Engineer: The target is a Flavobacterium type II toxin-antitoxin system RelE/ParE family toxin: MDVFWSGNAQVNYLEVIEQIFEKWNLDIVLRFENQVKELIEKISQYNYICPSSKIVNLHRCIINEHTSLIYKLDGNIINVIDIIFNQSNHKF

The starting nanobody, numbered sequentially, is: QVQLVETGGGLVQPGGSLRLSCTASGFTFRILLETWYRQAPGKQRELVAVIIGRRGRTNYTDSVRGRFTISRDNTKNMVYLQMNSLKPEDTAVYYCNVQLSTSWGQGTQVTVSS

The two are predicted to dock like this:
């Protein structure tokens, strides 16, 4: 499946990477990237593997204890809608 | 999907320098996490250098710190690895990668031999 990232998802992904690198280290950055890659691979195999969010047709996948990936399926496209912090005041 | 092309490798004597280049294309957005890896014969691919974020913060594996410099030119989608004071232990195929890419380029051979 093809993967598309919304503008919000792009900005927030970079913000997460920068915060991990600032607070922790490179090994944790690379681990986070692998978690995201593996999650997208699972979504490609099992399109609705993650439960629905509060917003219709958006699904929320836990990446780790701190972050989640929000996605929507459009035909053969995985649309990554957002990357969020689990403990934030998010709408998902 | 993402296409990666590494260039700039070659044969050099110990103490010499090389500048590797990487062209990345085919991605839908730039996530500003670029890396260089290397793989010596019979060994696993290992991380060499990384450049992160809009401000270009860098990190290096210990064996190359102070000798290698990663940089990028976002206007050309280019990533570079300046390698100075090369040692025989640096002999390997060098690969670049970009964030979230599942593909690899062909790599570029660096050989440091007296």

Analyst: Every structure and binding outcome here is predicted from a model, not measured.

Engineer: Any binding benefit from F29I/R57K/V98G/L100D?

Analyst: None, it's a predicted liability. Binder Phe29 originally rests on target Trp5 and Gln10, and binder Leu100 on target Trp5, Tyr13, Glu33 and Val36. The variant has no reliable pose, but aspartate plausibly suits that largely hydrophobic, partly acidic patch poorly.

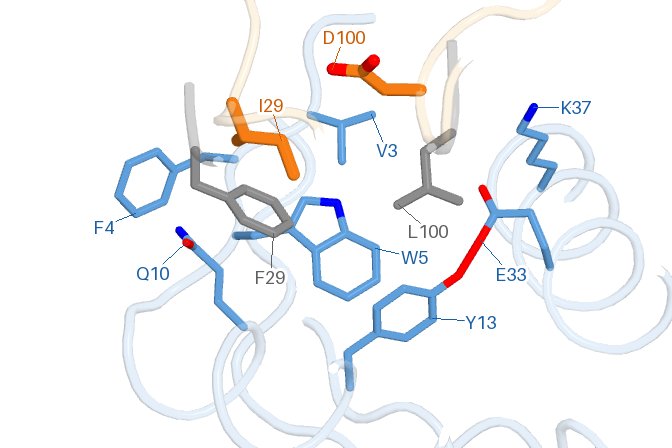
L100D and F29I near target Trp5, Gln10 and Tyr13, with old side chains gray, new ones orange and target residues blue. Only one of the repeated predictions is pictured each time, with dashes for its possible hydrogen bonds; some don't hold up in repeat predictions, and the text doesn't count them.

Engineer: Does L33K/L100H disrupt association with the target?

Analyst: Yes, severely, in the prediction. Both leucines lie against target Glu33. Lysine might seem a natural partner for it, but no convincing pose emerges, perhaps because both replacements sacrifice nonpolar packing.

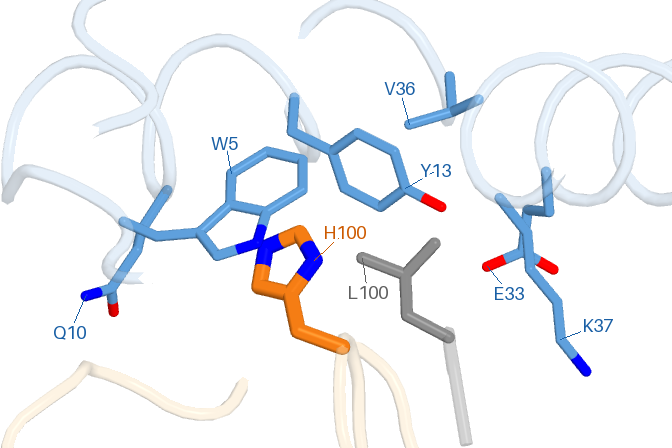
L100H beside target Trp5, Tyr13 and Glu33.

Engineer: Would you expect F29N/G53S/N59A/L100S to destabilise the complex?

Analyst: Yes, it's likely destabilised. The pose is uncertain, but smaller residues replace binder Phe29 and Leu100, which cover target Trp5, and binder Asn59, which meets target Leu26. Lost packing is a reasonable guess.

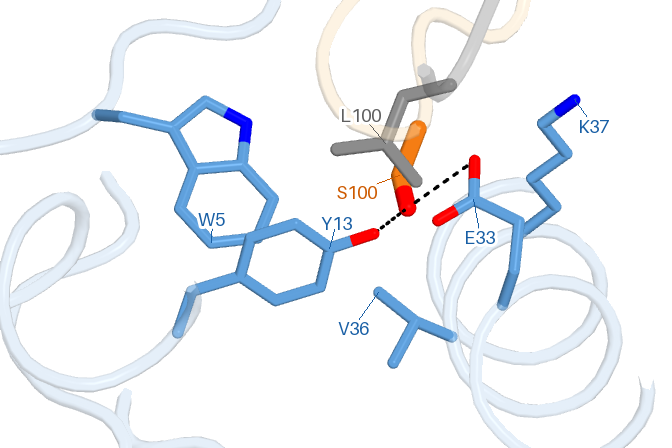
L100S beside target Trp5, Tyr13 and Val36.

Engineer: Can V50D/R54L/L100F be regarded as beneficial for engagement?

Analyst: No, it's predicted to be highly detrimental, with no dependable pose. Aspartate puts charge where binder Val50 meets target Leu26, and phenylalanine may crowd binder position 100. I can't separate those from R54L.

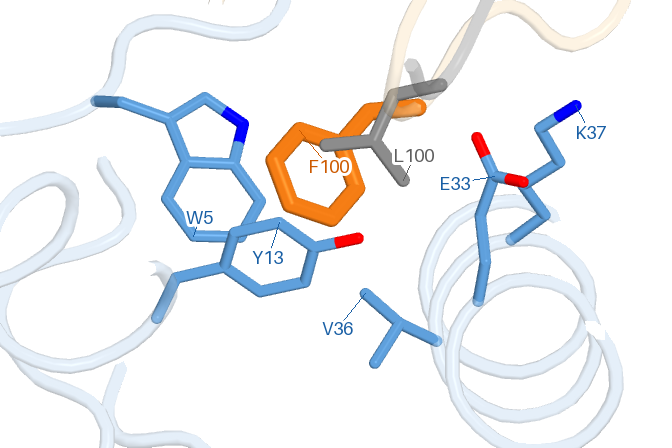
L100F beside target Trp5, Tyr13 and Val36.

Engineer: Could you help me understand how L32Y/I52V/L100H/S101Y affects recognition?

Analyst: Predicted recognition suffers. Binder Val52 keeps target Phe21 but loses Ile17, and binder His100 loses target Val36 and the backbone hydrogen bond to Glu33. Binder Tyr101 trades a backbone hydrogen bond to target Lys37 for packing on Lys37 and Ile40, which apparently doesn't compensate.

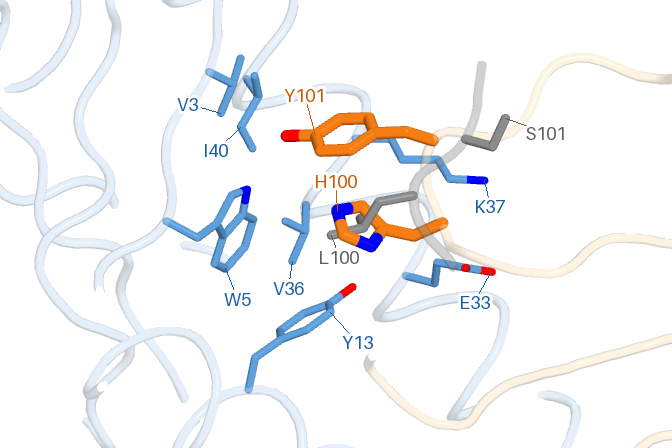
L100H and S101Y near target Glu33, Lys37 and Ile40.

Engineer: Any benefit from L32W/G53S/R54H/L100P?

Analyst: None, the model makes it a liability and can't place it confidently. Tryptophan adds bulk where binder Leu32 meets target Leu14, and proline constrains a backbone that hydrogen-bonds to target Glu33. Either could contribute.

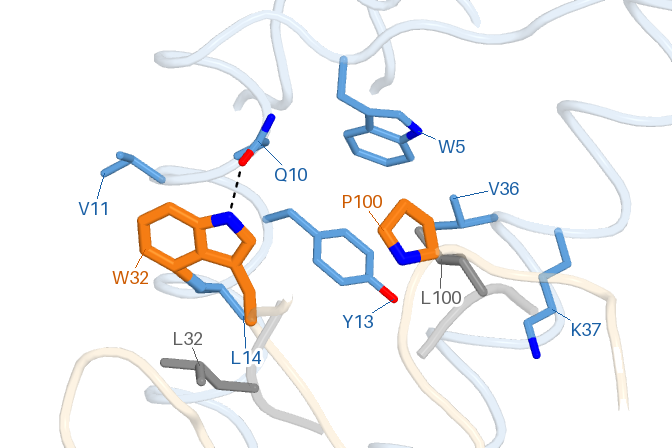
L100P and L32W near target Trp5, Tyr13 and Leu14.

Engineer: Does F29N/I31F/L32Y/L33V disrupt association?

Analyst: Yes, modelled association weakens. Binder Asn29 gains a hydrogen bond to target Gln10, and binder Phe31 reaches target Trp5, Gln10 and Tyr13. However, binder Tyr32 and Val33 only graze the surface, and backbone hydrogen bonds to target Glu18 and Glu33 disappear. Local gains seem to cost fit elsewhere.

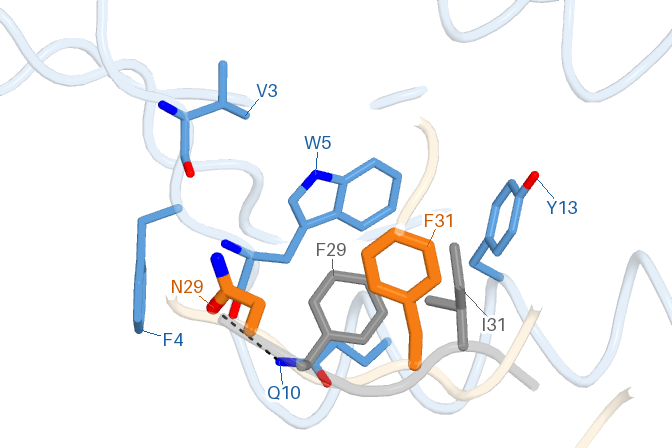
F29N and I31F near target Trp5, Gln10 and Tyr13.

Engineer: Would you expect L33V/I52D/S101F to destabilise the complex?

Analyst: Yes, lower stability is predicted, without a trustworthy pose. Binder Ile52 sits on target Ile17 and Phe21, an unwelcoming place for aspartate, though the other changes may matter too.

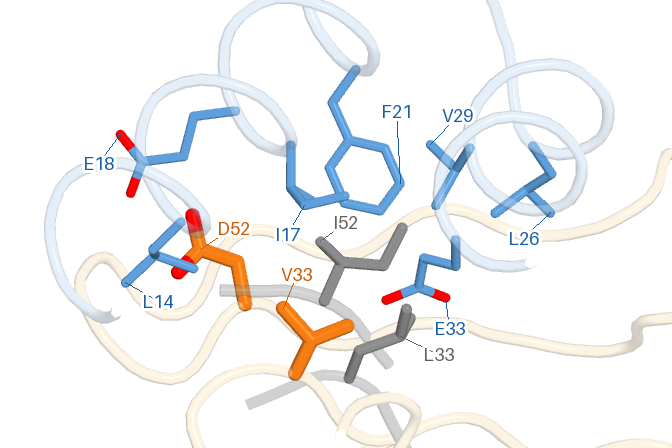
I52D and L33V near target Ile17, Phe21 and Glu33.

Engineer: Is F29L/L32A/Q99S beneficial for engagement?

Analyst: Yes, it's predicted to be, and all three changes enter the current lead. Binder Leu29 and Ala32 keep their predecessors' contacts, and both add target Tyr13. Binder Ser99 exchanges glutamine's packing on that tyrosine for a hydrogen bond to target Glu33. Smaller side chains may let the loops settle closer.

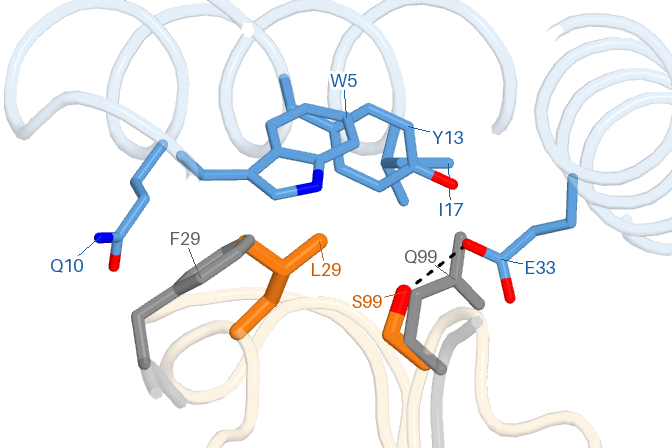
F29L and Q99S near target Trp5, Tyr13 and Glu33.

Engineer: How does R30I/N59V affect recognition?

Analyst: Predicted recognition improves, so both join the current lead. Binder Arg30 had no stable contact, whereas isoleucine lies against target Trp5 and Tyr13. Binder Val59 keeps target Leu26 and adds Phe21. Both put nonpolar side chains on nonpolar surfaces, which probably helps. Binder Thr28 also picks up target Trp5 as binder Phe27 and Leu29 release it.

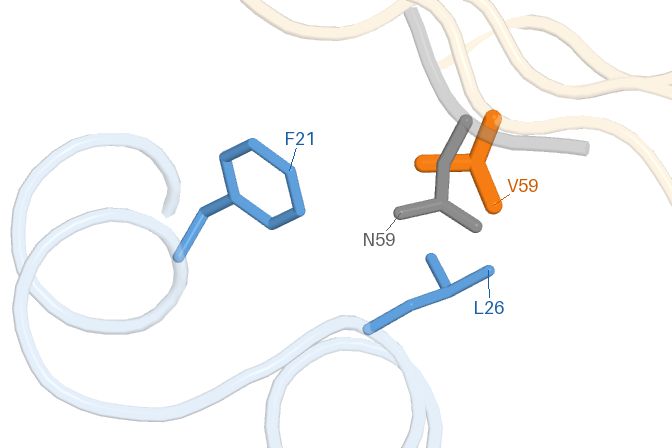
N59V beside target Phe21 and Leu26.

Engineer: Any benefit from I52S/G53A/V59E/S101G?

Analyst: None, it's an expected liability. Binder Ser52 gains a hydrogen bond to target Glu18, but binder Glu59 loses target Leu26, and binder Thr28 leaves target Trp5. Polar replacements around target Phe21 look like a poor trade.

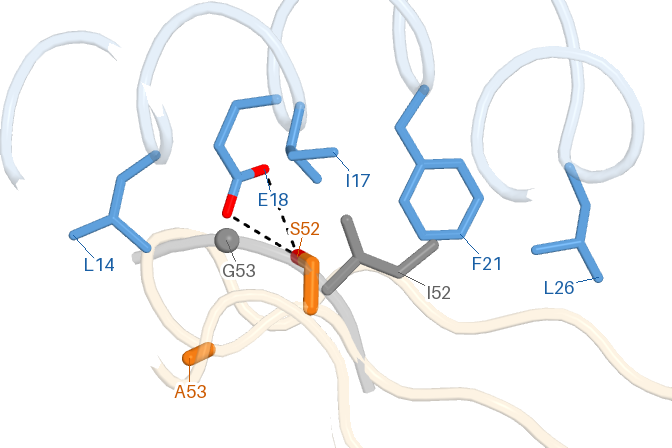
I52S and G53A near target Glu18 and Phe21.

Engineer: Does R54H/S99D/S101T disrupt association?

Analyst: Yes, according to the prediction. Binder His54 loses arginine's salt bridge with target Glu15. Binder Asp99 loses serine's hydrogen bond to target Glu33 and brings like charges together. Both plausibly hurt, while binder Thr101 preserves the backbone bond to target Lys37.

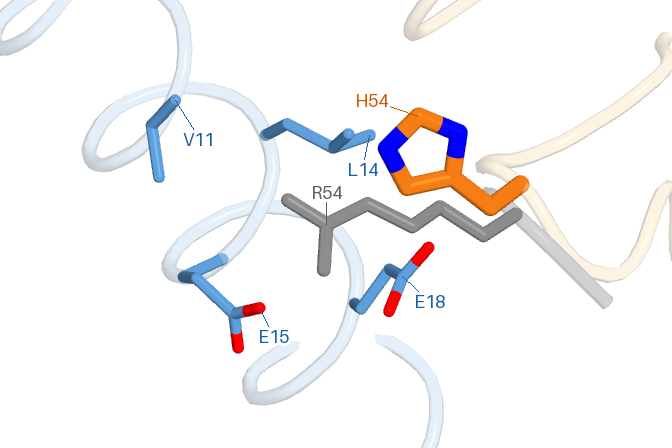
R54H beside target Leu14, Glu15 and Glu18.

Engineer: Would you expect L100V/T102N to destabilise the complex?

Analyst: No, stability likely stays about the same, and the current lead stands. Binder Val100 retains target Trp5, Tyr13 and Val36, and meets Glu33 through a backbone hydrogen bond instead of packing. Binder Asn102, like threonine, only brushes target Lys37. A compact aliphatic residue seems sufficient at binder position 100.

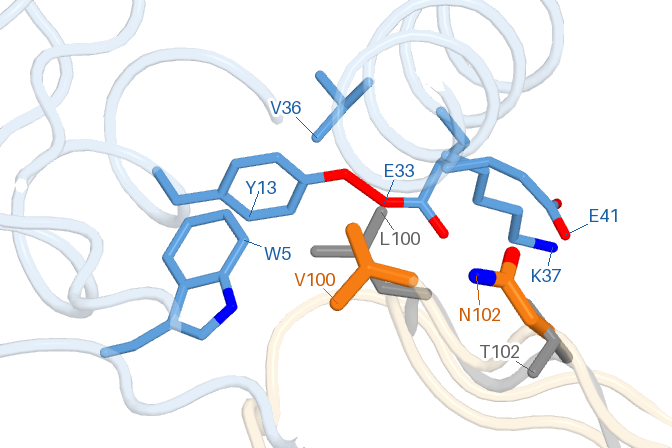
L100V and T102N near target Tyr13, Glu33 and Lys37.

Engineer: Can F27L/I30M/A32Y/R54L be regarded as beneficial?

Analyst: No, it's computed to be detrimental. Binder Leu27 loses target Val3 and Phe4, binder Met30 loses target Trp5 and Tyr13, and binder Leu54 loses the salt bridge to target Glu15. Binder Tyr32 hydrogen-bonds to target Glu33, but binder Ser99 stops doing so.

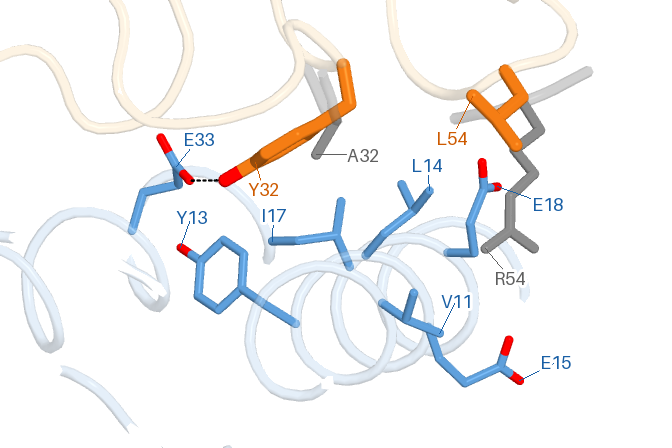
A32Y and R54L near target Leu14, Glu15 and Glu33.

Engineer: What does I52L/V59N/S99Q do to recognition?

Analyst: Predicted recognition suffers greatly. Binder Leu52 touches more of the target, adding Glu18 and Val29. But binder Asn59 loses target Phe21, and binder Gln99 loses the hydrogen bond to target Glu33. Those two reversions may explain the drop, though the leucine could contribute.

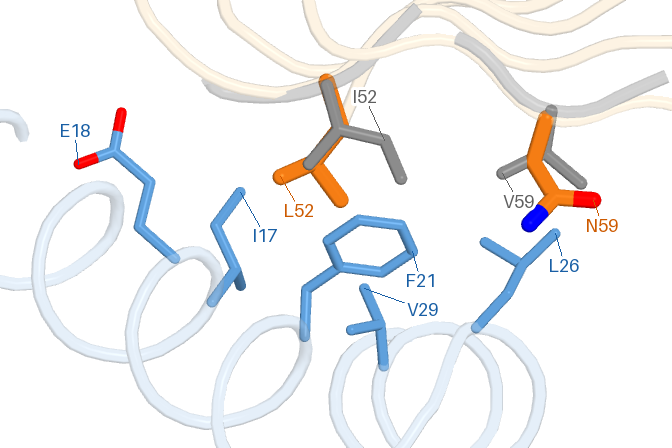
I52L and V59N near target Phe21, Leu26 and Val29.

Engineer: Any benefit from I30S/R57L?

Analyst: None, it's a modelled liability. Binder Leu57 touches target Phe21 as arginine did, while binder Ser30 gives up target Trp5 and Tyr13. Losing that hydrophobic cover is the likelier cause.

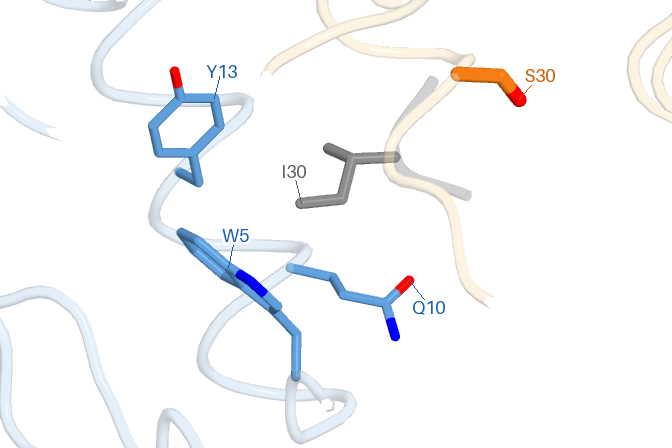
I30S near target Trp5 and Tyr13.

Engineer: Does A32L/I52L/S99Q disrupt association?

Analyst: Yes, the predicted disruption is large. Binder Ala32 touched target Tyr13, Leu14 and Ile17, but the bigger leucine reaches only Leu14. Binder Gln99 again loses its hydrogen bond, and binder Thr28 and Ile30 leave target Trp5. Extra bulk may hold the loops away, although I52L is also common to this round and the previous steep drop.

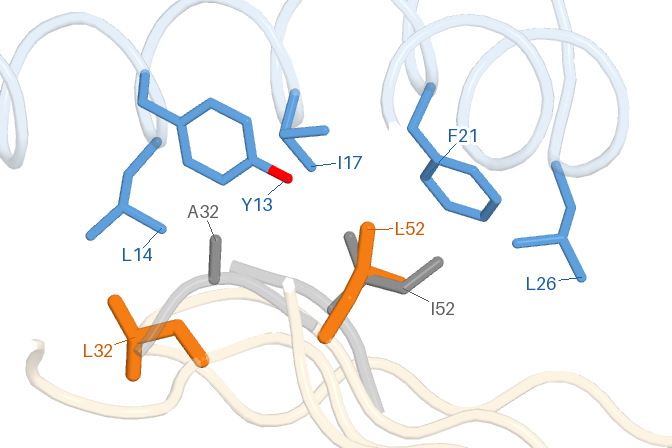
I52L and A32L near target Tyr13, Leu14 and Phe21.

Engineer: Would you expect I31L/G56D/L100V/T102N to destabilise the complex?

Analyst: No, it's likely stabilised, and all four enter the current lead. Binder Val100 adds target Lys37 and the backbone bond to Glu33. Since L100V/T102N alone was neutral, I31L or G56D probably contributes. Neither residue holds a steady contact, so the interface doesn't explain how.

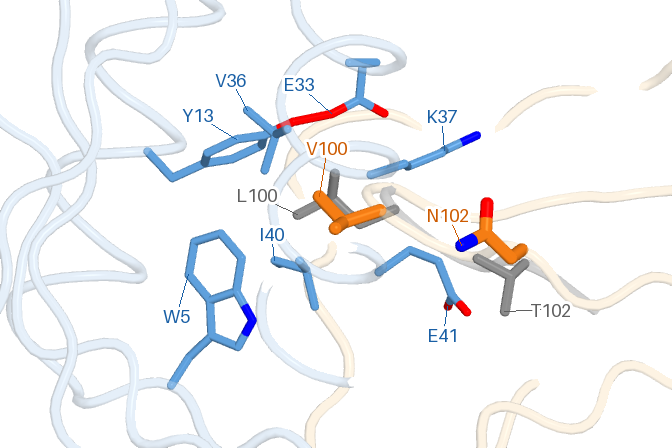
L100V and T102N near target Glu33, Lys37 and Glu41.

Engineer: Is T28A/G53A/R54G beneficial for engagement?

Analyst: No, it's predicted to be detrimental, so the current lead stays. Binder Ala28 lacks threonine's hydrogen bond to the backbone of target Trp5. Binder Gly54 loses arginine's packing on target Leu14, along with its salt bridge and backbone bond to Glu18. Both side chains look useful, though their effects aren't separated.

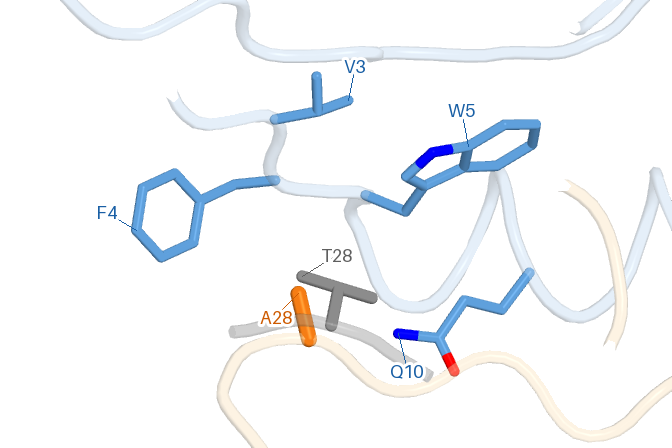
T28A near target Phe4, Trp5 and Gln10.

Engineer: Which design comes out best overall?

Analyst: The one carrying F29L/R30I/I31L/L32A/G56D/N59V/Q99S/L100V/T102N. It has a confidently modelled interface and is predicted to bind far better than the start: QVQLVETGGGLVQPGGSLRLSCTASGFTLILALETWYRQAPGKQRELVAVIIGRRDRTVYTDSVRGRFTISRDNTKNMVYLQMNSLKPEDTAVYYCNVSVSNSWGQGTQVTVSS

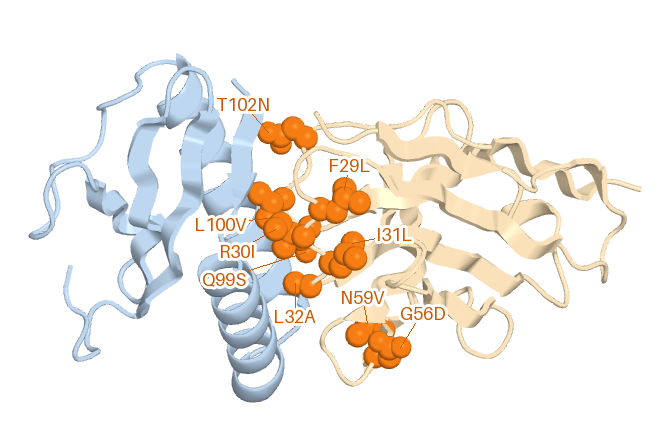
The final complex, with target pale blue, binder pale orange and side chains that differ from the start as orange spheres.

Engineer: What does this target want from a binder?

Analyst: The predictions favor hydrophobic cover on two patches. Target Trp5 and Tyr13 take binder Ile30 and a valine or leucine at binder position 100. Target Phe21 and Leu26 take binder Val50, Ile52 and Val59. Between the patches, small binder Ala32 fits against target Tyr13, Leu14 and Ile17, while binder Phe27 covers target Phe4 at the edge.

They also favor a few polar anchors: binder Thr28 to the backbone of target Trp5, binder Arg54 to target Glu15 or Glu18, and binder backbone at positions 100 and 101 to target Glu33 and Lys37. Serine is preferred at binder position 99, though its bond to target Glu33 isn't evident in the final model.

They discourage acidic residues on either hydrophobic patch, larger residues at binder positions 32 and 99, and polar, aromatic or proline replacements at binder position 100. Every round combines changes, so each single-position preference remains an inference.